Binder design against a PadR-like transcriptional regulator

The starting design is a helical minibinder of 93 residues, aimed at a PadR-like family transcriptional regulator from Halobacteria.

Target sequence: MVNEDWQNSATDPVLRLLYEAGIAVSPGAITLNLQYQLERPPSRSTVTRAIEGLSDQGLITKMDPEKPYYTLTEEGEEYAEKNISV

Starting design: SEDTEEEIKEYKEKYKELLKRIDDLAKEIRKRLKDSNLSDEEIEKYKKKLKFVERLLFAAEMLKHLLKRPEFLEDVRALYKILSKKVQKAEKQ

In silico complex, binder last:
């Protein structure tokens, strides 16, 4: 469910994936893996916009500024624990 | 390319070995948790370690999917490197 202006339909799936994986993952790899996990996976562009929103909120960050691999910040892990629905 | 296909084949073998190591960790931890002589502190320590190992299994599933697609070879290299280090750390604990 999308409740905030910075969110879209991919926000929750991306957050869950990064939380469960516990490692940094590229946008392409995120998109691919959501295609295996979900019946109606988000498009790459929707995933990219979700990543931008999560990053703007300080919930995810690049592990290395020069490489496009994203991981949860401490705030992002707390957010995921409060807001991931079952 | 033939070089890319060979590297993917090598990572598929590395993946199989890594998955076995993760499975062995999970089995050992579950066996330890069935021991009736554990203190409450030991139980919580093993539960935390089991959760960590279960996240390694999730990451291994992602690696499996990436290995199916040659265009993700760079992601495979990066993920395997990180995952391998985390598995080694878990084995030392």
């Amino acid at each position: 469910m999308v409740n905030e202006d910075w969110q879209n339909s991919a926000t929750d799936p991306v957050l869950r994936l990064l939380y469960e994986a516990g490692i940094a993952v590229s946008p392409g790899a995120i998109t691919l893996n959501l295609q295996y996990q979900l019946e109606r996976p988000p498009s790459r562009s929707t995933v990219t916009r979700a990543i931008e929103g999560l990053s703007d909120q300080g919930l995810i960050t690049k592990m290395d500024p020069e490489k496009p691999y994203y991981t949860l910040t401490e705030e992002g892990e707390e957010y995921a624990e409060k807001n991931i629905s079952v | 390319s033939e070089d890319t296909e060979e590297e993917i084949k090598e990572y598929k073998e590395k993946y199989k070995e890594l998955l076995k190591r993760i499975d062995d960790l999970a089995k050992e931890i579950r066996k330890r948790l069935k021991d009736s002589n554990l203190s409450d502190e030991e139980i919580e320590k093993y539960k935390k370690k089991l959760k960590f190992v279960e996240r390694l299994l999730f990451a291994a599933e992602m690696l499996k999917h990436l290995l199916k697609r040659p265009e993700f070879l760079e992601d495979v290299r990066a993920l395997y490197k990180i995952l391998s280090k985390k598995v080694q750390k878990a084995e030392k604990q």

All structures and outcomes here come from computed predictions, not from measured affinities.

The binder's second helix lies across target residues L17 to Q37, presenting R55, F58, M62, H65 and L66. The following loop rests on target G28 and L32, while the third helix meets target I23, S26 and Y69. Each round makes replacements in the binder and compares the result with the template, the best design so far.

Binder L79, in the third helix, sits against target I23. Does L79→I weaken predicted binding? No, it strengthens it, and this variant becomes the template. Isoleucine touches the same residue, so the contacts do not explain the gain, though its branching may fit more snugly.

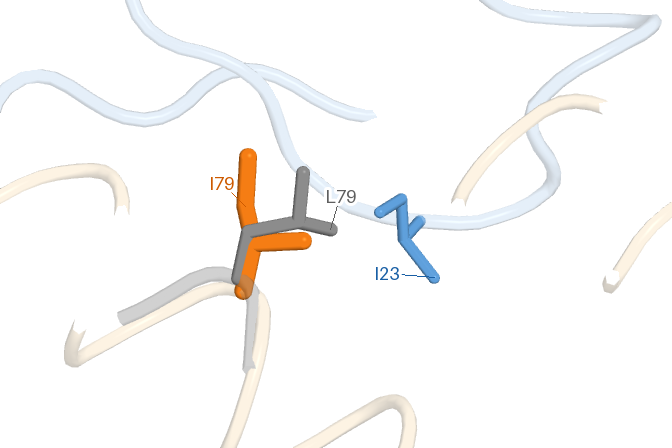
L79→I beside target I23, with the old side chain gray, the new one orange and target residues blue. The close-ups each come from a single predicted structure, whose polar contacts are dashed; the discussion ignores those that don't recur across predictions.

Binder R69, in the loop, leans on target L32. Would you agree that R69→E makes a better predicted binder? It is about equal, so the template stays. Glutamate also leans on L32, suggesting that the side chain's carbon stem matters more than its charge.

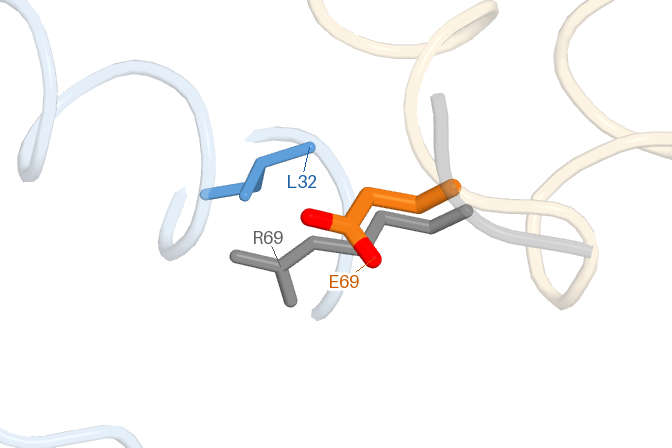
R69→E beside target L32.

Binder E61, in the second helix, only grazes target N33. Does E61→H improve predicted binding? No, it is on a par, and E61 stays. Histidine is equally peripheral, and a new contact between binder H65 and target N33 brings no evident benefit.

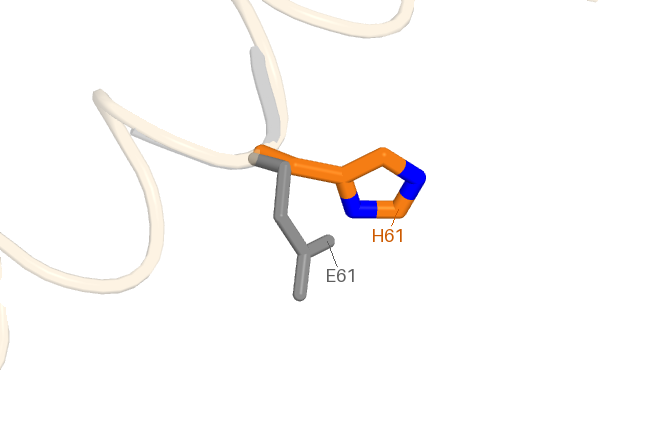
E61→H, with no target residue close enough to draw.

Binder R55 hydrogen-bonds to the backbone of target Y19, and F58 covers target L17, E20 and A21. Is predicted binding lost with R55→P and F58→H? Yes, it declines, and both are discarded. Proline loses the hydrogen bond and histidine reaches only E20. Proline may also distort the helix, but either replacement could be responsible.

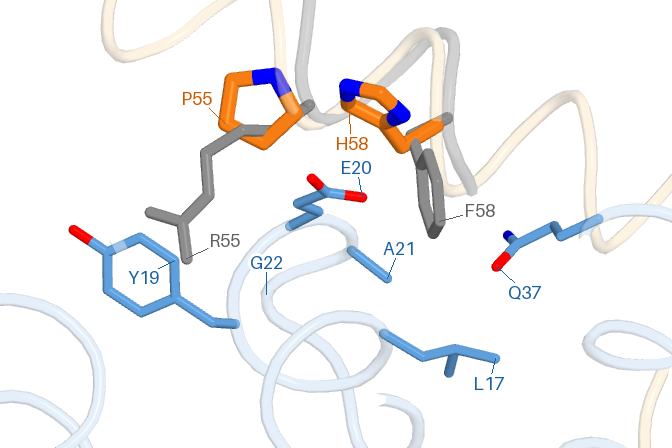
R55→P and F58→H near target L17, Y19, E20 and A21.

Does F58→N alone, removing that ring from target L17, E20 and A21, make the binder less effective in the model? No, it is about as effective, and the template is unchanged. Asparagine contacts only E20 but hydrogen-bonds to its backbone, which may offset the lost packing. Binder H65 also picks up target N33.

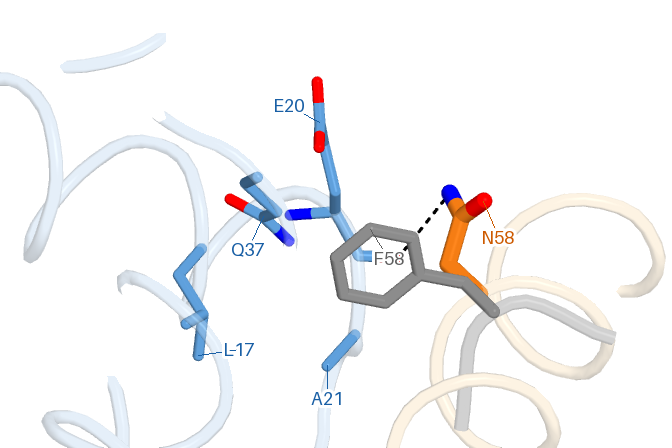
F58→N near target L17, E20, A21 and Q37.

Binder M62 nestles among target L17, A21, I23, V25 and N33, while H65 rests on target Y36. Is it fair to say that M62→F with H65→A binds better in the model? No, it binds far worse and is dropped. Alanine still touches Y36, but phenylalanine trades A21 and I23 for A29, and binder F58 loses target L17. A rigid ring may fit poorly where flexible methionine sat, although neither replacement is isolated.

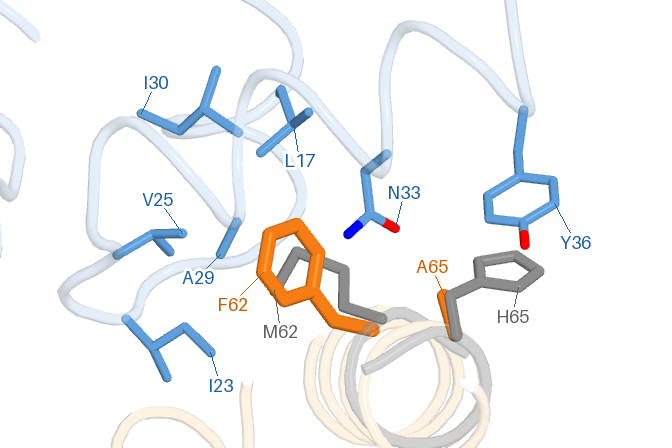
M62→F and H65→A near target L17, I23, V25, N33 and Y36.

Binder K68, at the end of the second helix, brushes target Y36. Compared with the template, does K68→R improve predicted binding? No, the two are level, so lysine stays. Arginine keeps the positive charge and the same marginal contact.

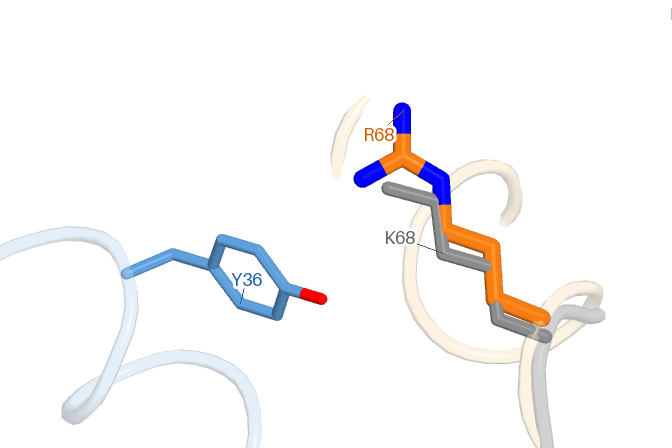
K68→R beside target Y36.

With binder F58 on target L17, E20 and A21, and K68 just reaching target Y36, does F58→L plus K68→V cost predicted binding? Yes, heavily, and neither is kept. Leucine touches only E20 and valine makes no lasting contact, though binder I82 gains target M63. Leucine offers neither a ring nor asparagine's hydrogen bond, a plausible cause, but valine may share the blame.

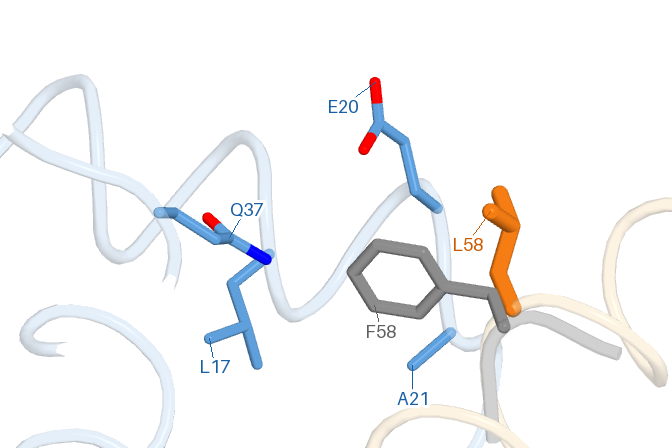
F58→L near target L17, E20, A21 and Q37.

Binder R55 still bonds to the backbone of target Y19, beside F58 on target L17, E20 and A21. Do R55→N and F58→Y weaken predicted binding? No, it improves, and both enter the template. Asparagine hydrogen-bonds to the backbone of target E20. Tyrosine preserves the ring's packing and adds a hydrogen bond to target Q37. Either could account for the gain.

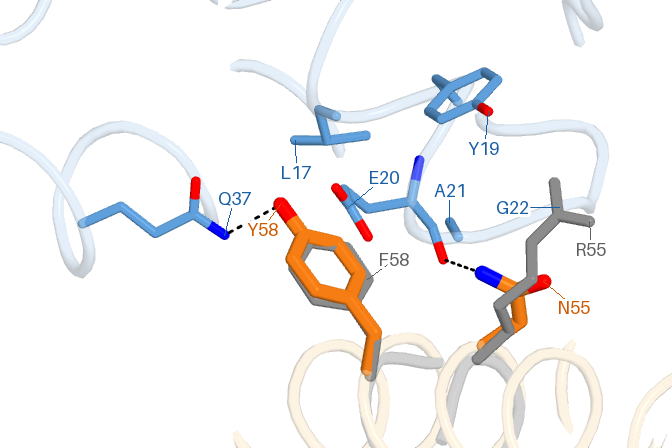
R55→N and F58→Y near target L17, Y19, E20, A21 and Q37.

Binder D75, in the third helix, hydrogen-bonds to target S26. Would you agree that D75→L gives a better predicted binder? It is far worse, so aspartate stays. The model can no longer place the binder reliably. Leucine's side chain cannot accept the serine's hydrogen bond, which probably helps anchor this helix.

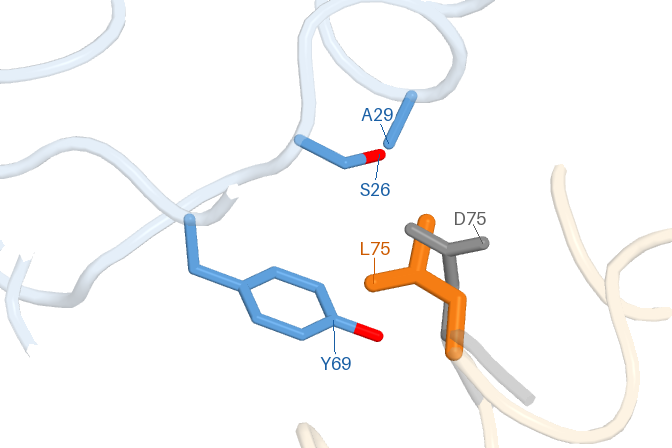
D75→L, overlaid on the template's pose, near target S26, A29 and Y69.

Binder L33, in the first helix, has no lasting target contact, and A78, in the third, skims target Y69. Do L33→E and A78→V improve predicted binding? Yes, and both are carried forward. The larger valine settles against Y69, and binder K51 gains contact with target Y19. Fuller packing is a likely reason, although glutamate, still off the interface, could help indirectly.

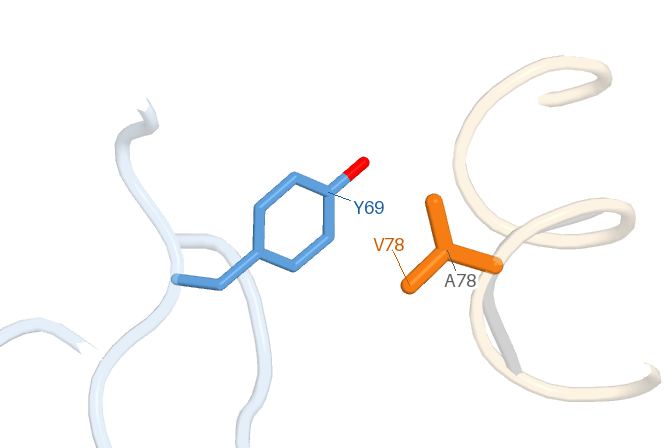
A78→V beside target Y69.

Binder A59 lies against target I23, while D75 bonds to target S26 and touches target Y69. Is predicted binding lost with A59→E and D75→Y? Yes, it falls sharply, and both are rejected. No dependable binding arrangement emerges. Losing aspartate again may be enough, but placing a charge against hydrophobic I23 could also hurt.

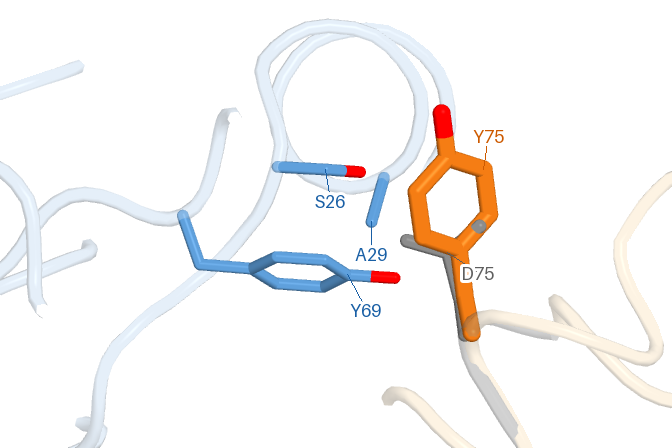
D75→Y, overlaid on the template's pose, near target S26, A29 and Y69.

Binder H65 contacts target N33 and Y36. Does H65→N make the binder less effective in the model? No, it performs about equally, and histidine stays. Asparagine keeps Y36 and hydrogen-bonds to N33, apparently an even trade for the ring.

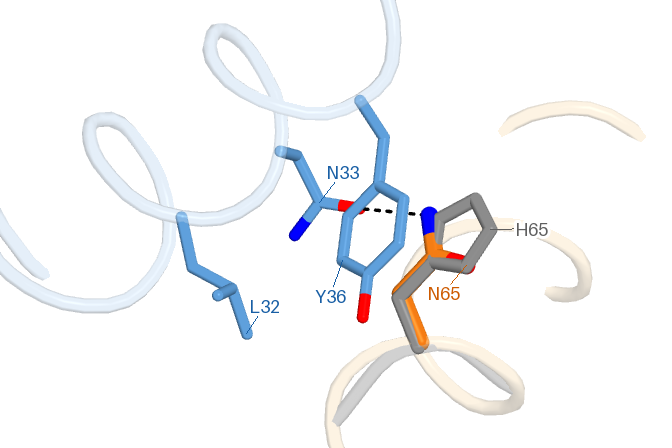
H65→N near target L32, N33 and Y36.

Binder N55 now hydrogen-bonds to the backbone of target Y19 and E20 and fits against target A21 and G22. Is it fair to call N55→Y a better predicted binder? No, it is worse, and asparagine stays. Tyrosine merely rests on E20, and binder K51 loses target Y19. This site seems to favor a side chain that can hydrogen-bond to the backbone, as arginine and asparagine do.

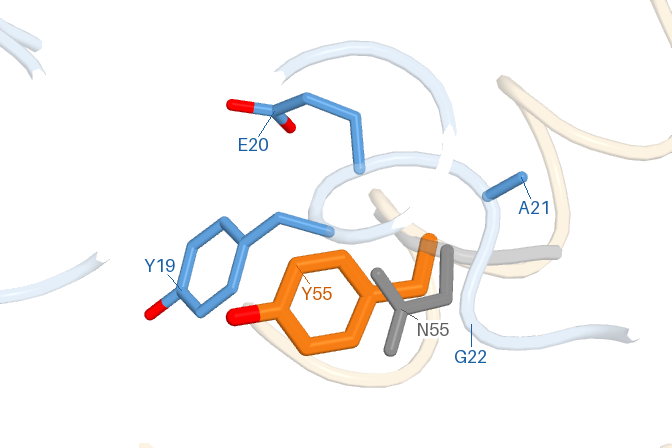
N55→Y near target Y19, E20, A21 and G22.

Binder L66, in the second helix, touches target A29, and L83, in the third, grazes target I23. Do L66→Y and L83→M improve on the template's predicted binding? No, they are on a par and are not adopted. Tyrosine adds a hydrogen bond to the A29 backbone and contact with target L32, binder F72 gains A29, and methionine loses touch with the target. Extra contacts do not guarantee a gain.

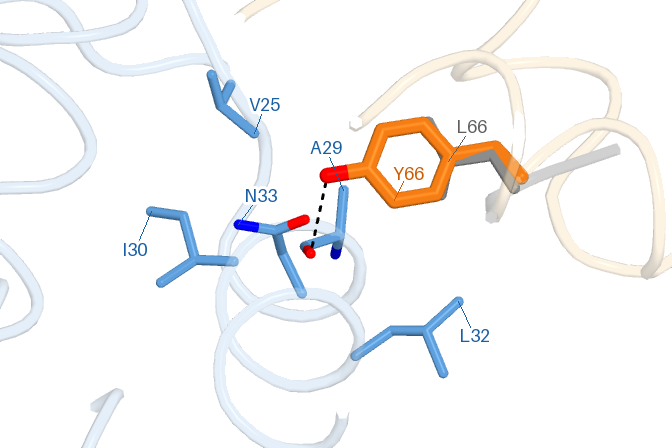
L66→Y near target A29, L32 and N33.

Binder M62 sits among target L17, A21, I23, V25 and N33, and F72, in the loop, covers target G28 and L32. Does predicted binding suffer with M62→H and F72→L? Yes, severely, so both are dropped. The binder's placement becomes uncertain. Polar histidine may suit this largely hydrophobic patch poorly, and leucine may cover less than phenylalanine, but their effects cannot be separated.

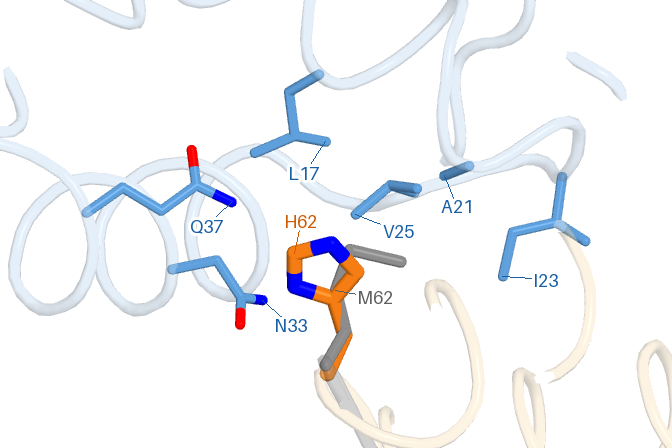
M62→H near target L17, A21, I23, V25 and N33.

Binder H65 touches target N33 and Y36, whereas K89, in the third helix, makes no regular contact. Does pairing H65→N with K89→Q weaken predicted binding? No, it is much the same, and the template stands. Asparagine again bonds to N33 and touches Y36, while glutamine stays off the interface.

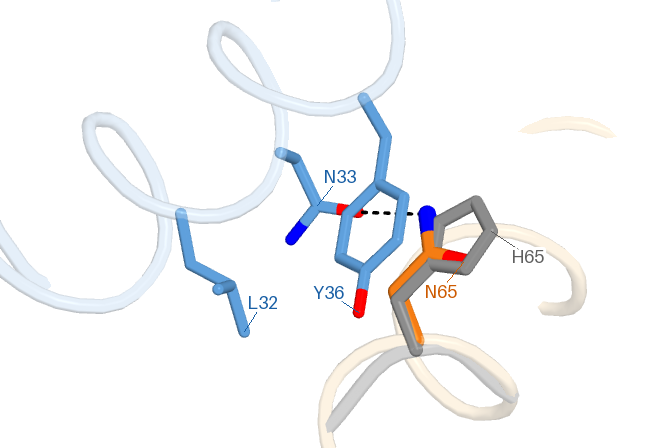
H65→N near target L32, N33 and Y36.

Binder E10, in the first helix, has no stable target contact. Would you agree that E10→G binds better in the model? It is about equal and is not kept. Glycine makes no contact either, and its tendency to loosen helices has no evident effect here.

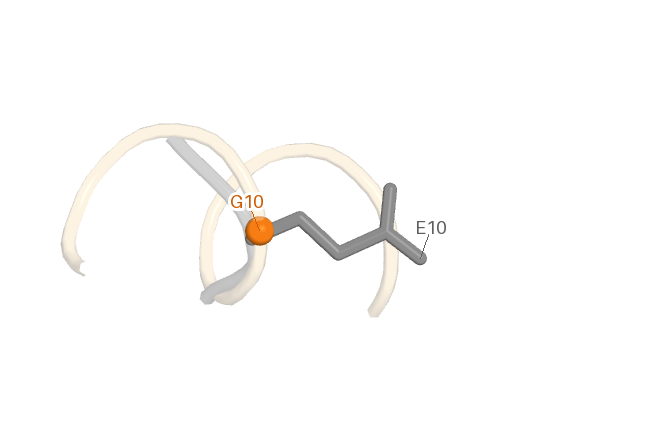
E10→G, with no target residue close enough to draw.

The best design overall carries L33→E, R55→N, F58→Y, A78→V and L79→I. It is predicted to bind far better than the starting design, with a confidently modelled interface.

Final design: SEDTEEEIKEYKEKYKELLKRIDDLAKEIRKREKDSNLSDEEIEKYKKKLKFVENLLYAAEMLKHLLKRPEFLEDVRVIYKILSKKVQKAEKQ

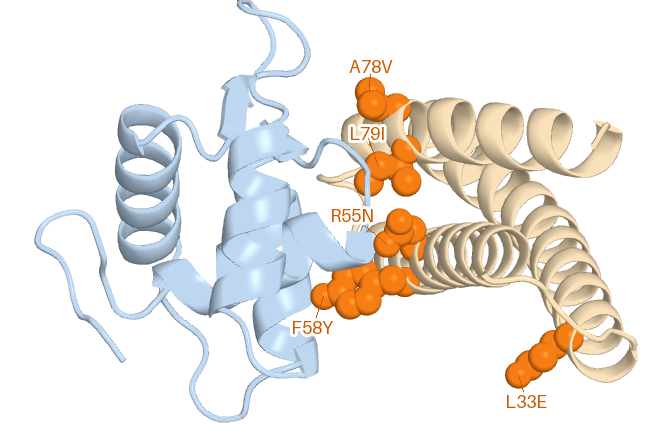
The final complex, with the target pale blue, the binder pale orange and side chains that differ from the start as orange spheres.

The predictions favor a hydrophobic center with hydrogen bonds around it. At that center, they favor flexible methionine at binder position 62, with small A59 and branched I79 against target I23. Around it, they favor asparagine at binder 55 for the backbone of target Y19 and E20, tyrosine at 58 for target L17, A21 and Q37, and aspartate at 75 for target S26. The best design also places valine at 78 on target Y69 and retains phenylalanine at 72 on target G28 and L32. Binder positions 61, 65 and 69 tolerate some polar alternatives.

The predictions argue against leucine at binder 75 and tyrosine at 55. On the less direct evidence of paired replacements, they also discourage rings at 62, proline at 55, histidine or leucine at 58, glutamate at 59, leucine at 72 and tyrosine at 75.